# Editing a nanobody against a Chloroflexota thioesterase

The target is a thioesterase from Chloroflexota, possibly one domain of the protein, and the binder is a 120-residue nanobody.

Target sequence: MVLLMERAGVAAVDPLLPEGYLTVGAHLDVRHLAPTPVGFEVVARAELLEVDGRALTFRVTLHDGTELAGEGLHRRAIVSLERFGQRVAEKAKQRE

Starting design: DVQLVESGGGLVQPGGSLRLSCAASGDVPVPIIAGWYRQAPGKQRELVATIDGDGDADYADSVKGRFTISRDNAKNTVYLQMNSLRPEDTAVYYCNAFILPRRGPAGSYWGQGTLVTVSS

Here is the predicted structure of the unmutated complex.
């Protein structure tokens, strides 16, 4: 459930960003509304609801072919690969 | 409907300056992320500069130190200040923005382009 909802958020936004940008997941708050039997196909959807600077809030849903099986909010942040890579490299140097 | 309109292009001598503007029309929030691209004749379009929703910018190496992207959220406008212009900066400059409109899904929008010619 959670992985598909995160992938739905990526699919909704990342292709629309400039080269060198993507989103990273920051938060997922979902409710499991109904059980899904083994073998059912599930579809996750993400709708962008709100933007605050680089922060994005999605409504996420999961359908199992018969009913709504889960829903909630998912938050992602837009990041620059170049700047994010520099932050990771700088943080790694601090481990010495 | 969201429309982006570029302005500020023209003919300028090497070493000169121009300021490009990209204004969003319609009842829309400020862009989530915006950028300037350029396309010279016979070449692929390339990313020149971007500015995100927090105001942080990235630049192509070929323009670092010469170009500055900025935004004025009150006017819903993105700018590209181009200094120390060179003949190789000659291109059609396009504005691009990722916007969540008040109605409908988020989308990527493009302007029609403004021509910059750097020549003596």

Every structure and binding effect described here is a computational prediction, not a measurement. Residues are numbered sequentially along each chain, without an antibody numbering scheme.

The starting design spreads its three loops across the target. In CDR1, Ile32 rests on target Val51 and Ile33 on target Pro18 and Tyr21. CDR2 sets Asp52, Asp54, Asp56 and Asp58 against target Arg54 and Arg83. In CDR3, Phe98 lies on target Val13, Leu16 and Leu17, and Leu100 on target Leu48, Glu50 and Val51. Each design below edits the parent sequence, meaning the best one so far.

## 1. G107S

The G107S variant's affinity probably rises above that of the parent sequence. This CDR3 position only grazes target Leu16 before and after, so contacts do not explain the gain. Serine may restrain a loop that glycine leaves flexible. The edit is carried forward.

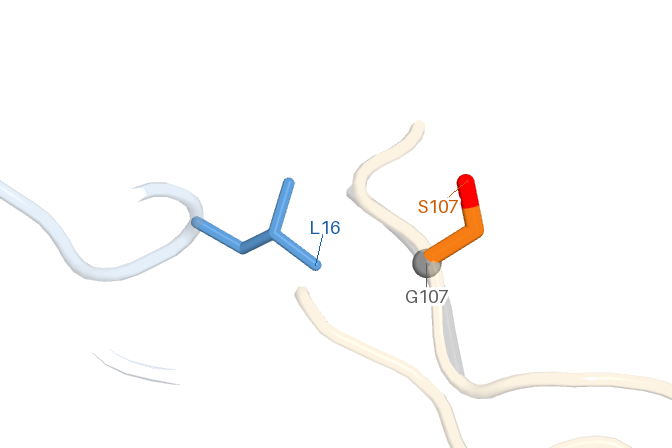
G107S beside target Leu16, with the old residue gray, the new side chain orange and the target blue. The close-ups each come from a single predicted structure, whose polar contacts are dashed; the discussion ignores those that don't recur across predictions.

## 2. I33F

The predicted outcome of I33F is a less stable complex. The CDR1 ring keeps isoleucine's contacts with target Pro18 and Tyr21 and reaches Arg54 and Ile78. However, binder Asp54 loses its salt bridge to target Arg54, and binder Asp52 its bridge to Arg83. Although binder Asp58 gains a bridge to Arg54, the bulk seems to upset the charged cluster. Ile33 stays.

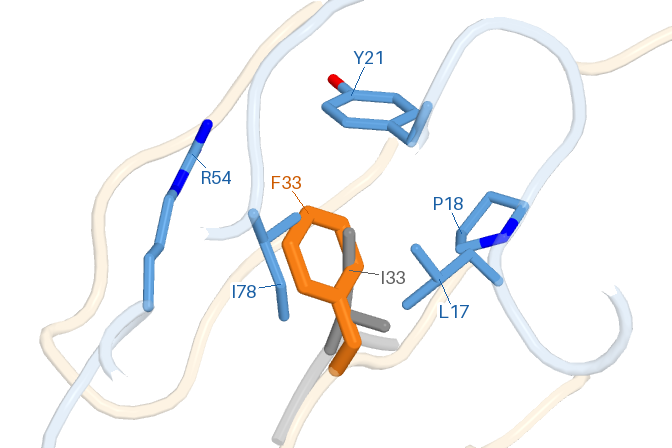
I33F among target Leu17, Pro18, Tyr21, Arg54 and Ile78.

## 3. I33E

I33E is predicted to disfavor binding strongly. The variant cannot be placed reliably on the target, so its contacts are unknown. A plausible cause is the cost of burying a charge where isoleucine covers target Pro18 and Tyr21. The edit is dropped.

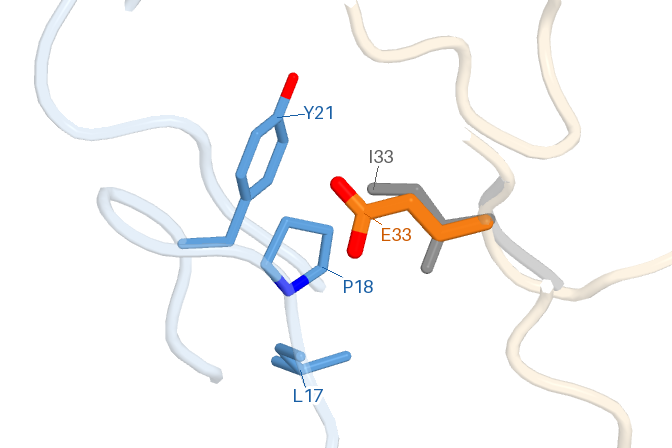
I33E laid onto the earlier design's pose, near target Leu17, Pro18 and Tyr21.

## 4. D52E

Introducing D52E is expected to leave binding intact. The longer CDR2 acid still pairs with target Arg54 and Arg83, while its packing shifts from Arg54 to Tyr21. Either length apparently delivers the charge. With no clear gain, Asp52 remains.

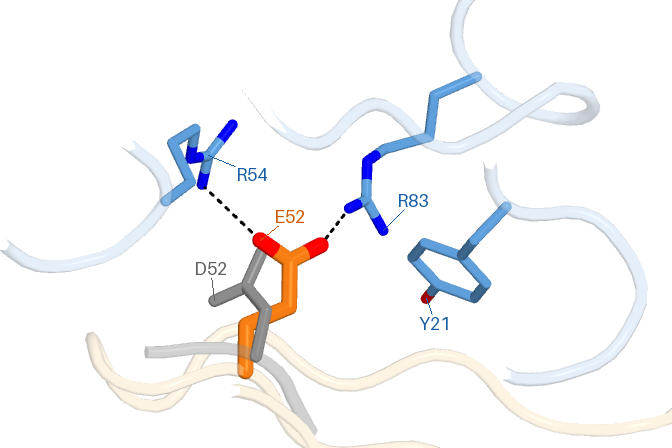
D52E with target Tyr21, Arg54 and Arg83.

## 5. T50V

The T50V variant should, by prediction, bind about as well as the parent sequence. Valine matches this CDR2 threonine's shape and still sits on target Pro18 and Tyr21, but cannot hydrogen-bond to the tyrosine. Shape seems to matter more here than the hydroxyl. Thr50 is retained.

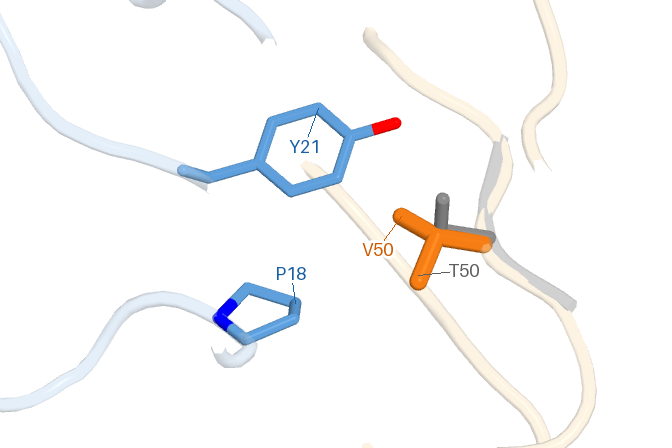
T50V against target Pro18 and Tyr21.

## 6. S108D

Modeling suggests that the binder loses affinity upon S108D. Both residues at this CDR3 position lean on target Leu16, and binder Leu47 gains a contact with target Pro18. The likely cost is a carboxylate partly shielded from water by a leucine that cannot balance its charge. Ser108 stays.

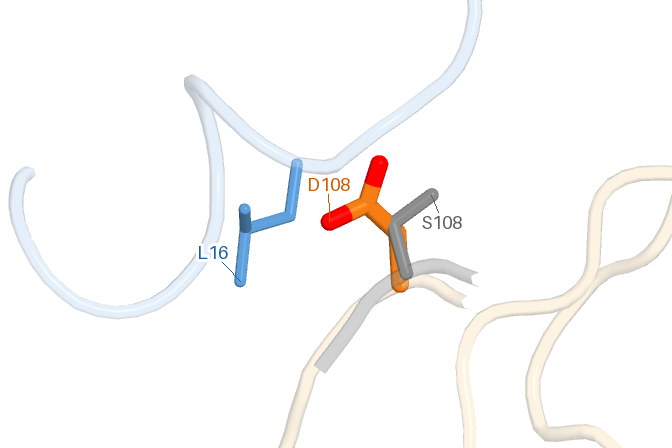
S108D next to target Leu16.

## 7. G53I

The G53I variant's affinity probably sinks below that of the parent sequence. In CDR2, isoleucine turns a faint touch on the target's own Gly53 into real packing, but binder Asp52 and Asp54 stop packing against target Arg54. A branched side chain may distort this turn. The binder keeps its glycine.

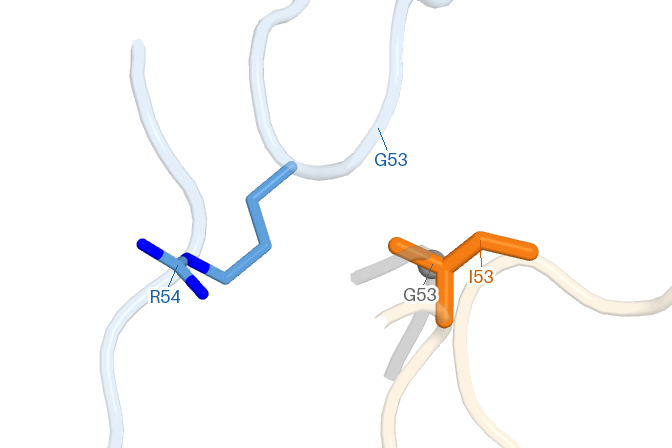
G53I facing target Gly53 and Arg54.

## 8. A57D

In the model, A57D leaves the stability of the complex about unchanged. Like alanine, the new CDR2 acid only skirts target Arg83 and forms no salt bridge. Binder Asp52 loses its bridge to that arginine, and binder Asp58 its hydrogen bonds to target Tyr21 and Ser80, with little apparent net effect. The edit is not adopted.

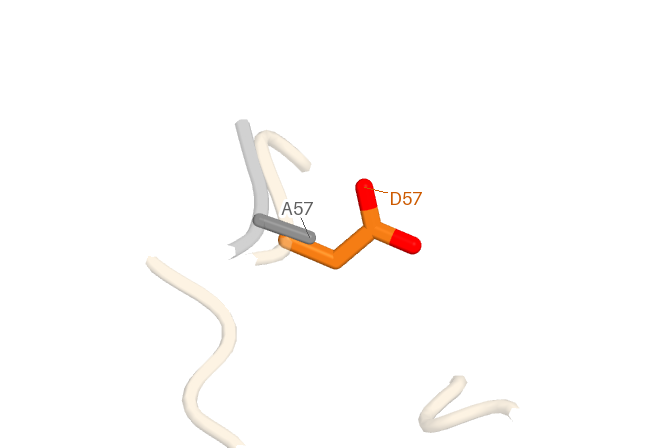
A57D, with no target residue close enough to be drawn.

## 9. L100P

L100P, in CDR3, is predicted to disfavor binding. Leucine spans target Leu48 and Val51, whereas proline reaches only Val51. A new contact between binder Ile32 and target Leu56 apparently cannot make up for the lost hydrophobic cover, and proline may also strain the loop. Leu100 stays.

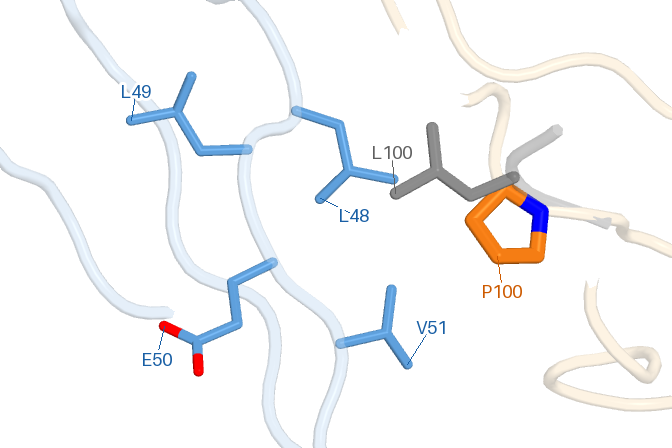
L100P beside target Leu48, Leu49, Glu50 and Val51.

## 10. Y59L

Introducing Y59L is expected to leave binding much as it is. Neither tyrosine nor leucine at this CDR2 position makes lasting contact with the target, which likely explains the indifference. The parent sequence stands.

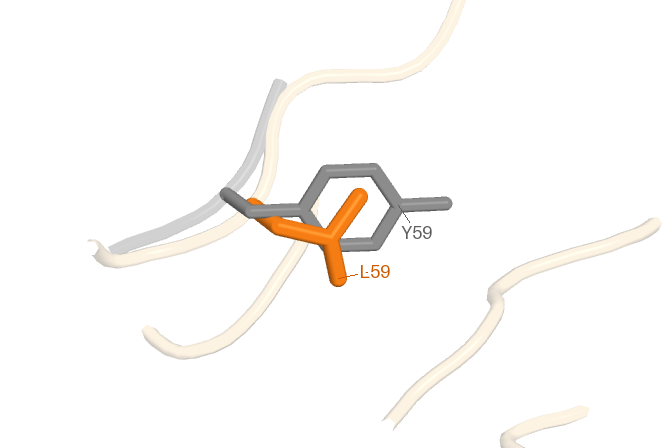
Y59L, with no target residue near enough to appear.

## 11. D56Q

The D56Q variant is predicted to bind about as tightly as the parent sequence. In CDR2, Asp56 now forms salt bridges with target Arg54 and Arg83, which glutamine exchanges for packing on Arg83. The neighboring binder aspartates may supply enough charge without it. Asp56 is kept.

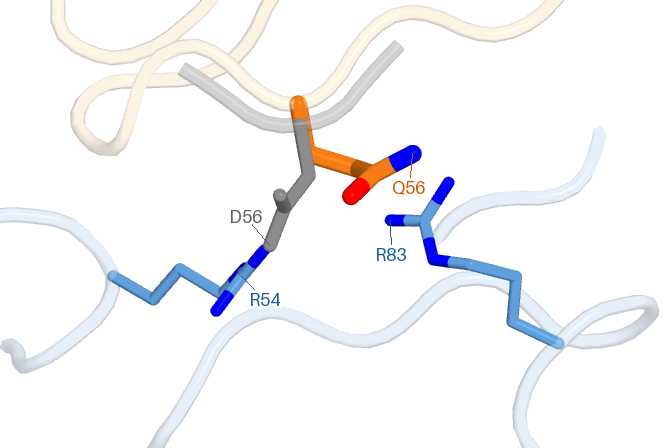
D56Q with target Arg54 and Arg83.

## 12. F98L

Modeling suggests that the binder gains affinity upon F98L. Phenylalanine touches target Val13, Leu16 and Leu17, while leucine touches only Leu16, so added contact is not the reason. The smaller side chain may let CDR3 settle more comfortably against this helix. F98L joins G107S in the parent sequence.

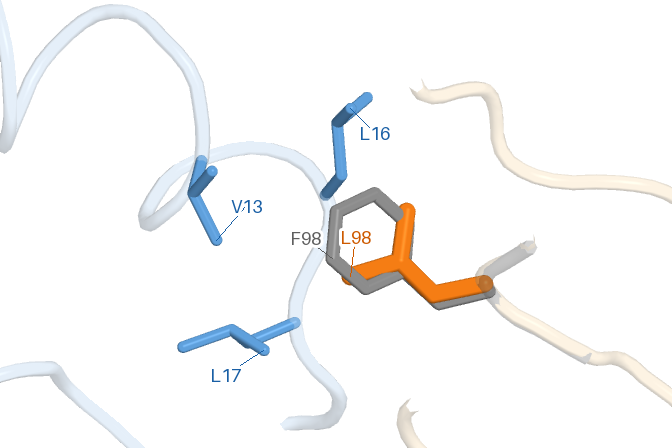
F98L near target Val13, Leu16 and Leu17.

## 13. D56P

The D56P variant's affinity probably falls below that of the parent sequence. The salt bridges to target Arg54 and Arg83 vanish, and proline merely brushes Arg83. Since glutamine is tolerated, lost charge alone is an unlikely explanation. Proline's constrained backbone or its poorer packing may be responsible. The edit is discarded.

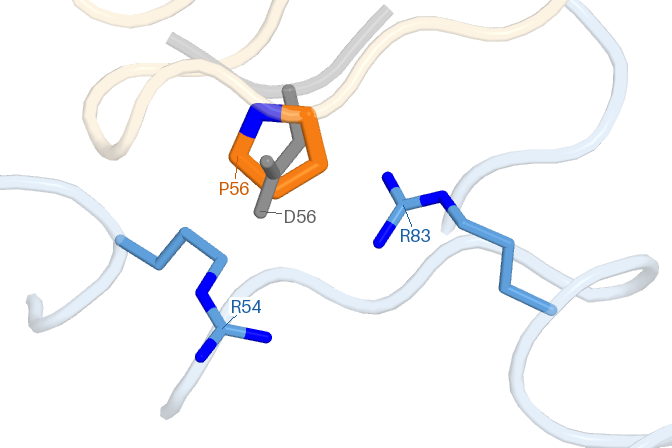
D56P near target Arg54 and Arg83.

## 14. A106G

The computed outcome of A106G is a greatly destabilized complex. This CDR3 alanine lightly touches target Leu16 and Leu48, and glycine keeps only the touch on Leu16. Binder Leu100 also leaves target Val51, and binder Asp52 stops packing on target Arg54. So large an effect from one methyl group suggests a loosened loop. Alanine is retained.

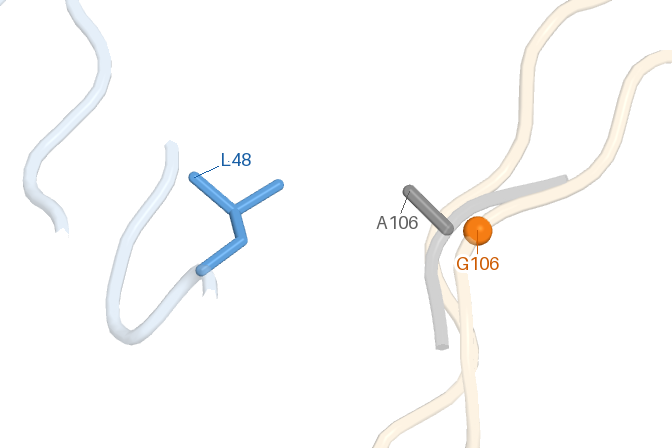
A106G beside target Leu48.

## 15. D58T

D58T is predicted to have a neutral influence on binding. This CDR2 aspartate hydrogen-bonds to target Tyr21 and Ser80 and pairs with Arg83, but also sits near the like-charged Glu82. Threonine simply packs on Tyr21. Relief from repulsion may offset the lost bonds. Asp58 remains.

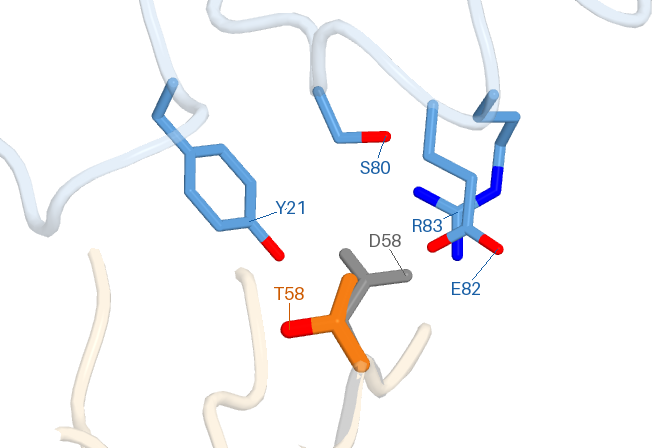
D58T among target Tyr21, Ser80, Glu82 and Arg83.

## 16. A106P

Introducing A106P is expected to raise binding. Proline converts alanine's glancing contacts with target Leu16 and Leu48 into proper packing. Its compact nonpolar ring probably fills the space while stiffening CDR3, the reverse of glycine's effect. The edit enters the parent sequence.

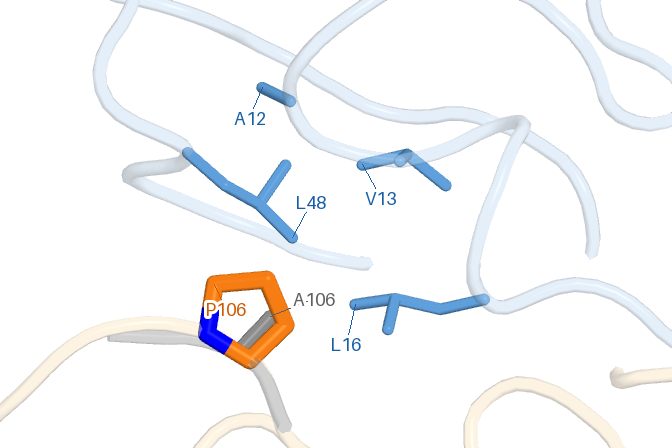
A106P with target Ala12, Val13, Leu16 and Leu48.

## 17. P106W

The P106W variant should, by prediction, bind far less tightly than the parent sequence. Tryptophan keeps target Leu16 and Leu48 and adds Ala12 and Val13, but binder Leu100 loses target Val51, as it does with glycine here. The large ring probably displaces the loop and also gives up proline's rigidity. Pro106 stays.

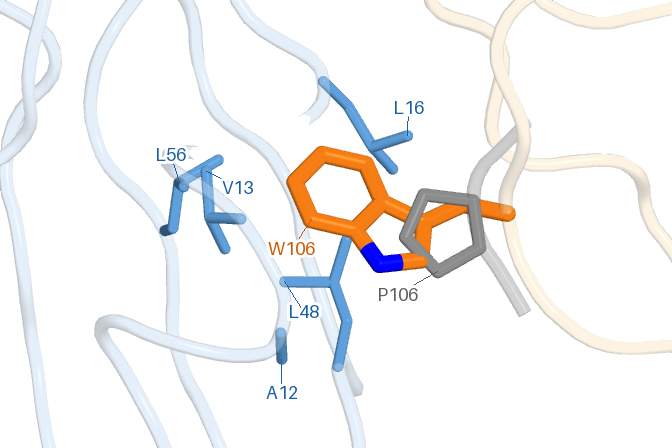
P106W among target Ala12, Val13, Leu16, Leu48 and Leu56.

## What this target wants from a binder

The best design carries F98L+A106P+G107S, all in CDR3. Its predicted binding is far better than that of the starting design, and its modeled interface is moderately confident.

Final design: DVQLVESGGGLVQPGGSLRLSCAASGDVPVPIIAGWYRQAPGKQRELVATIDGDGDADYADSVKGRFTISRDNAKNTVYLQMNSLRPEDTAVYYCNALILPRRGPPSSYWGQGTLVTVSS

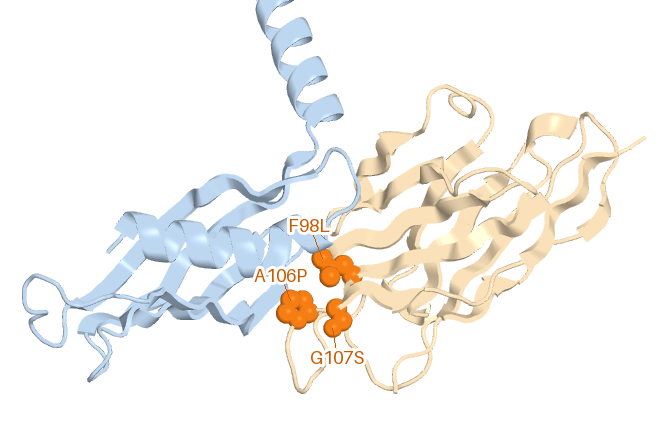
The final complex, with the target pale blue, the binder pale orange and the side chains that differ from the start as orange spheres.

The predictions favor a snug, probably well-ordered CDR3 over target Leu16, Leu48 and Val51. That means leucine at binder positions 98 and 100, proline at 106 and serine at 107. They disfavor glycine or tryptophan at 106, proline at 100 and aspartate at 108.

Against target Pro18 and Tyr21, they favor a medium-sized aliphatic residue at binder position 33, with isoleucine ahead of both a ring and an acid. Either threonine or valine suits position 50.

Target Arg54 and Arg83 are met by an acidic CDR2 with some latitude. Binder position 52 accepts either acid, and 56 or 58 can individually become glutamine or threonine, respectively. Isoleucine at 53 and proline at 56 are disfavored. Throughout, the predictions favor side chains that fit without disturbing their neighbors over those that simply touch more of the target.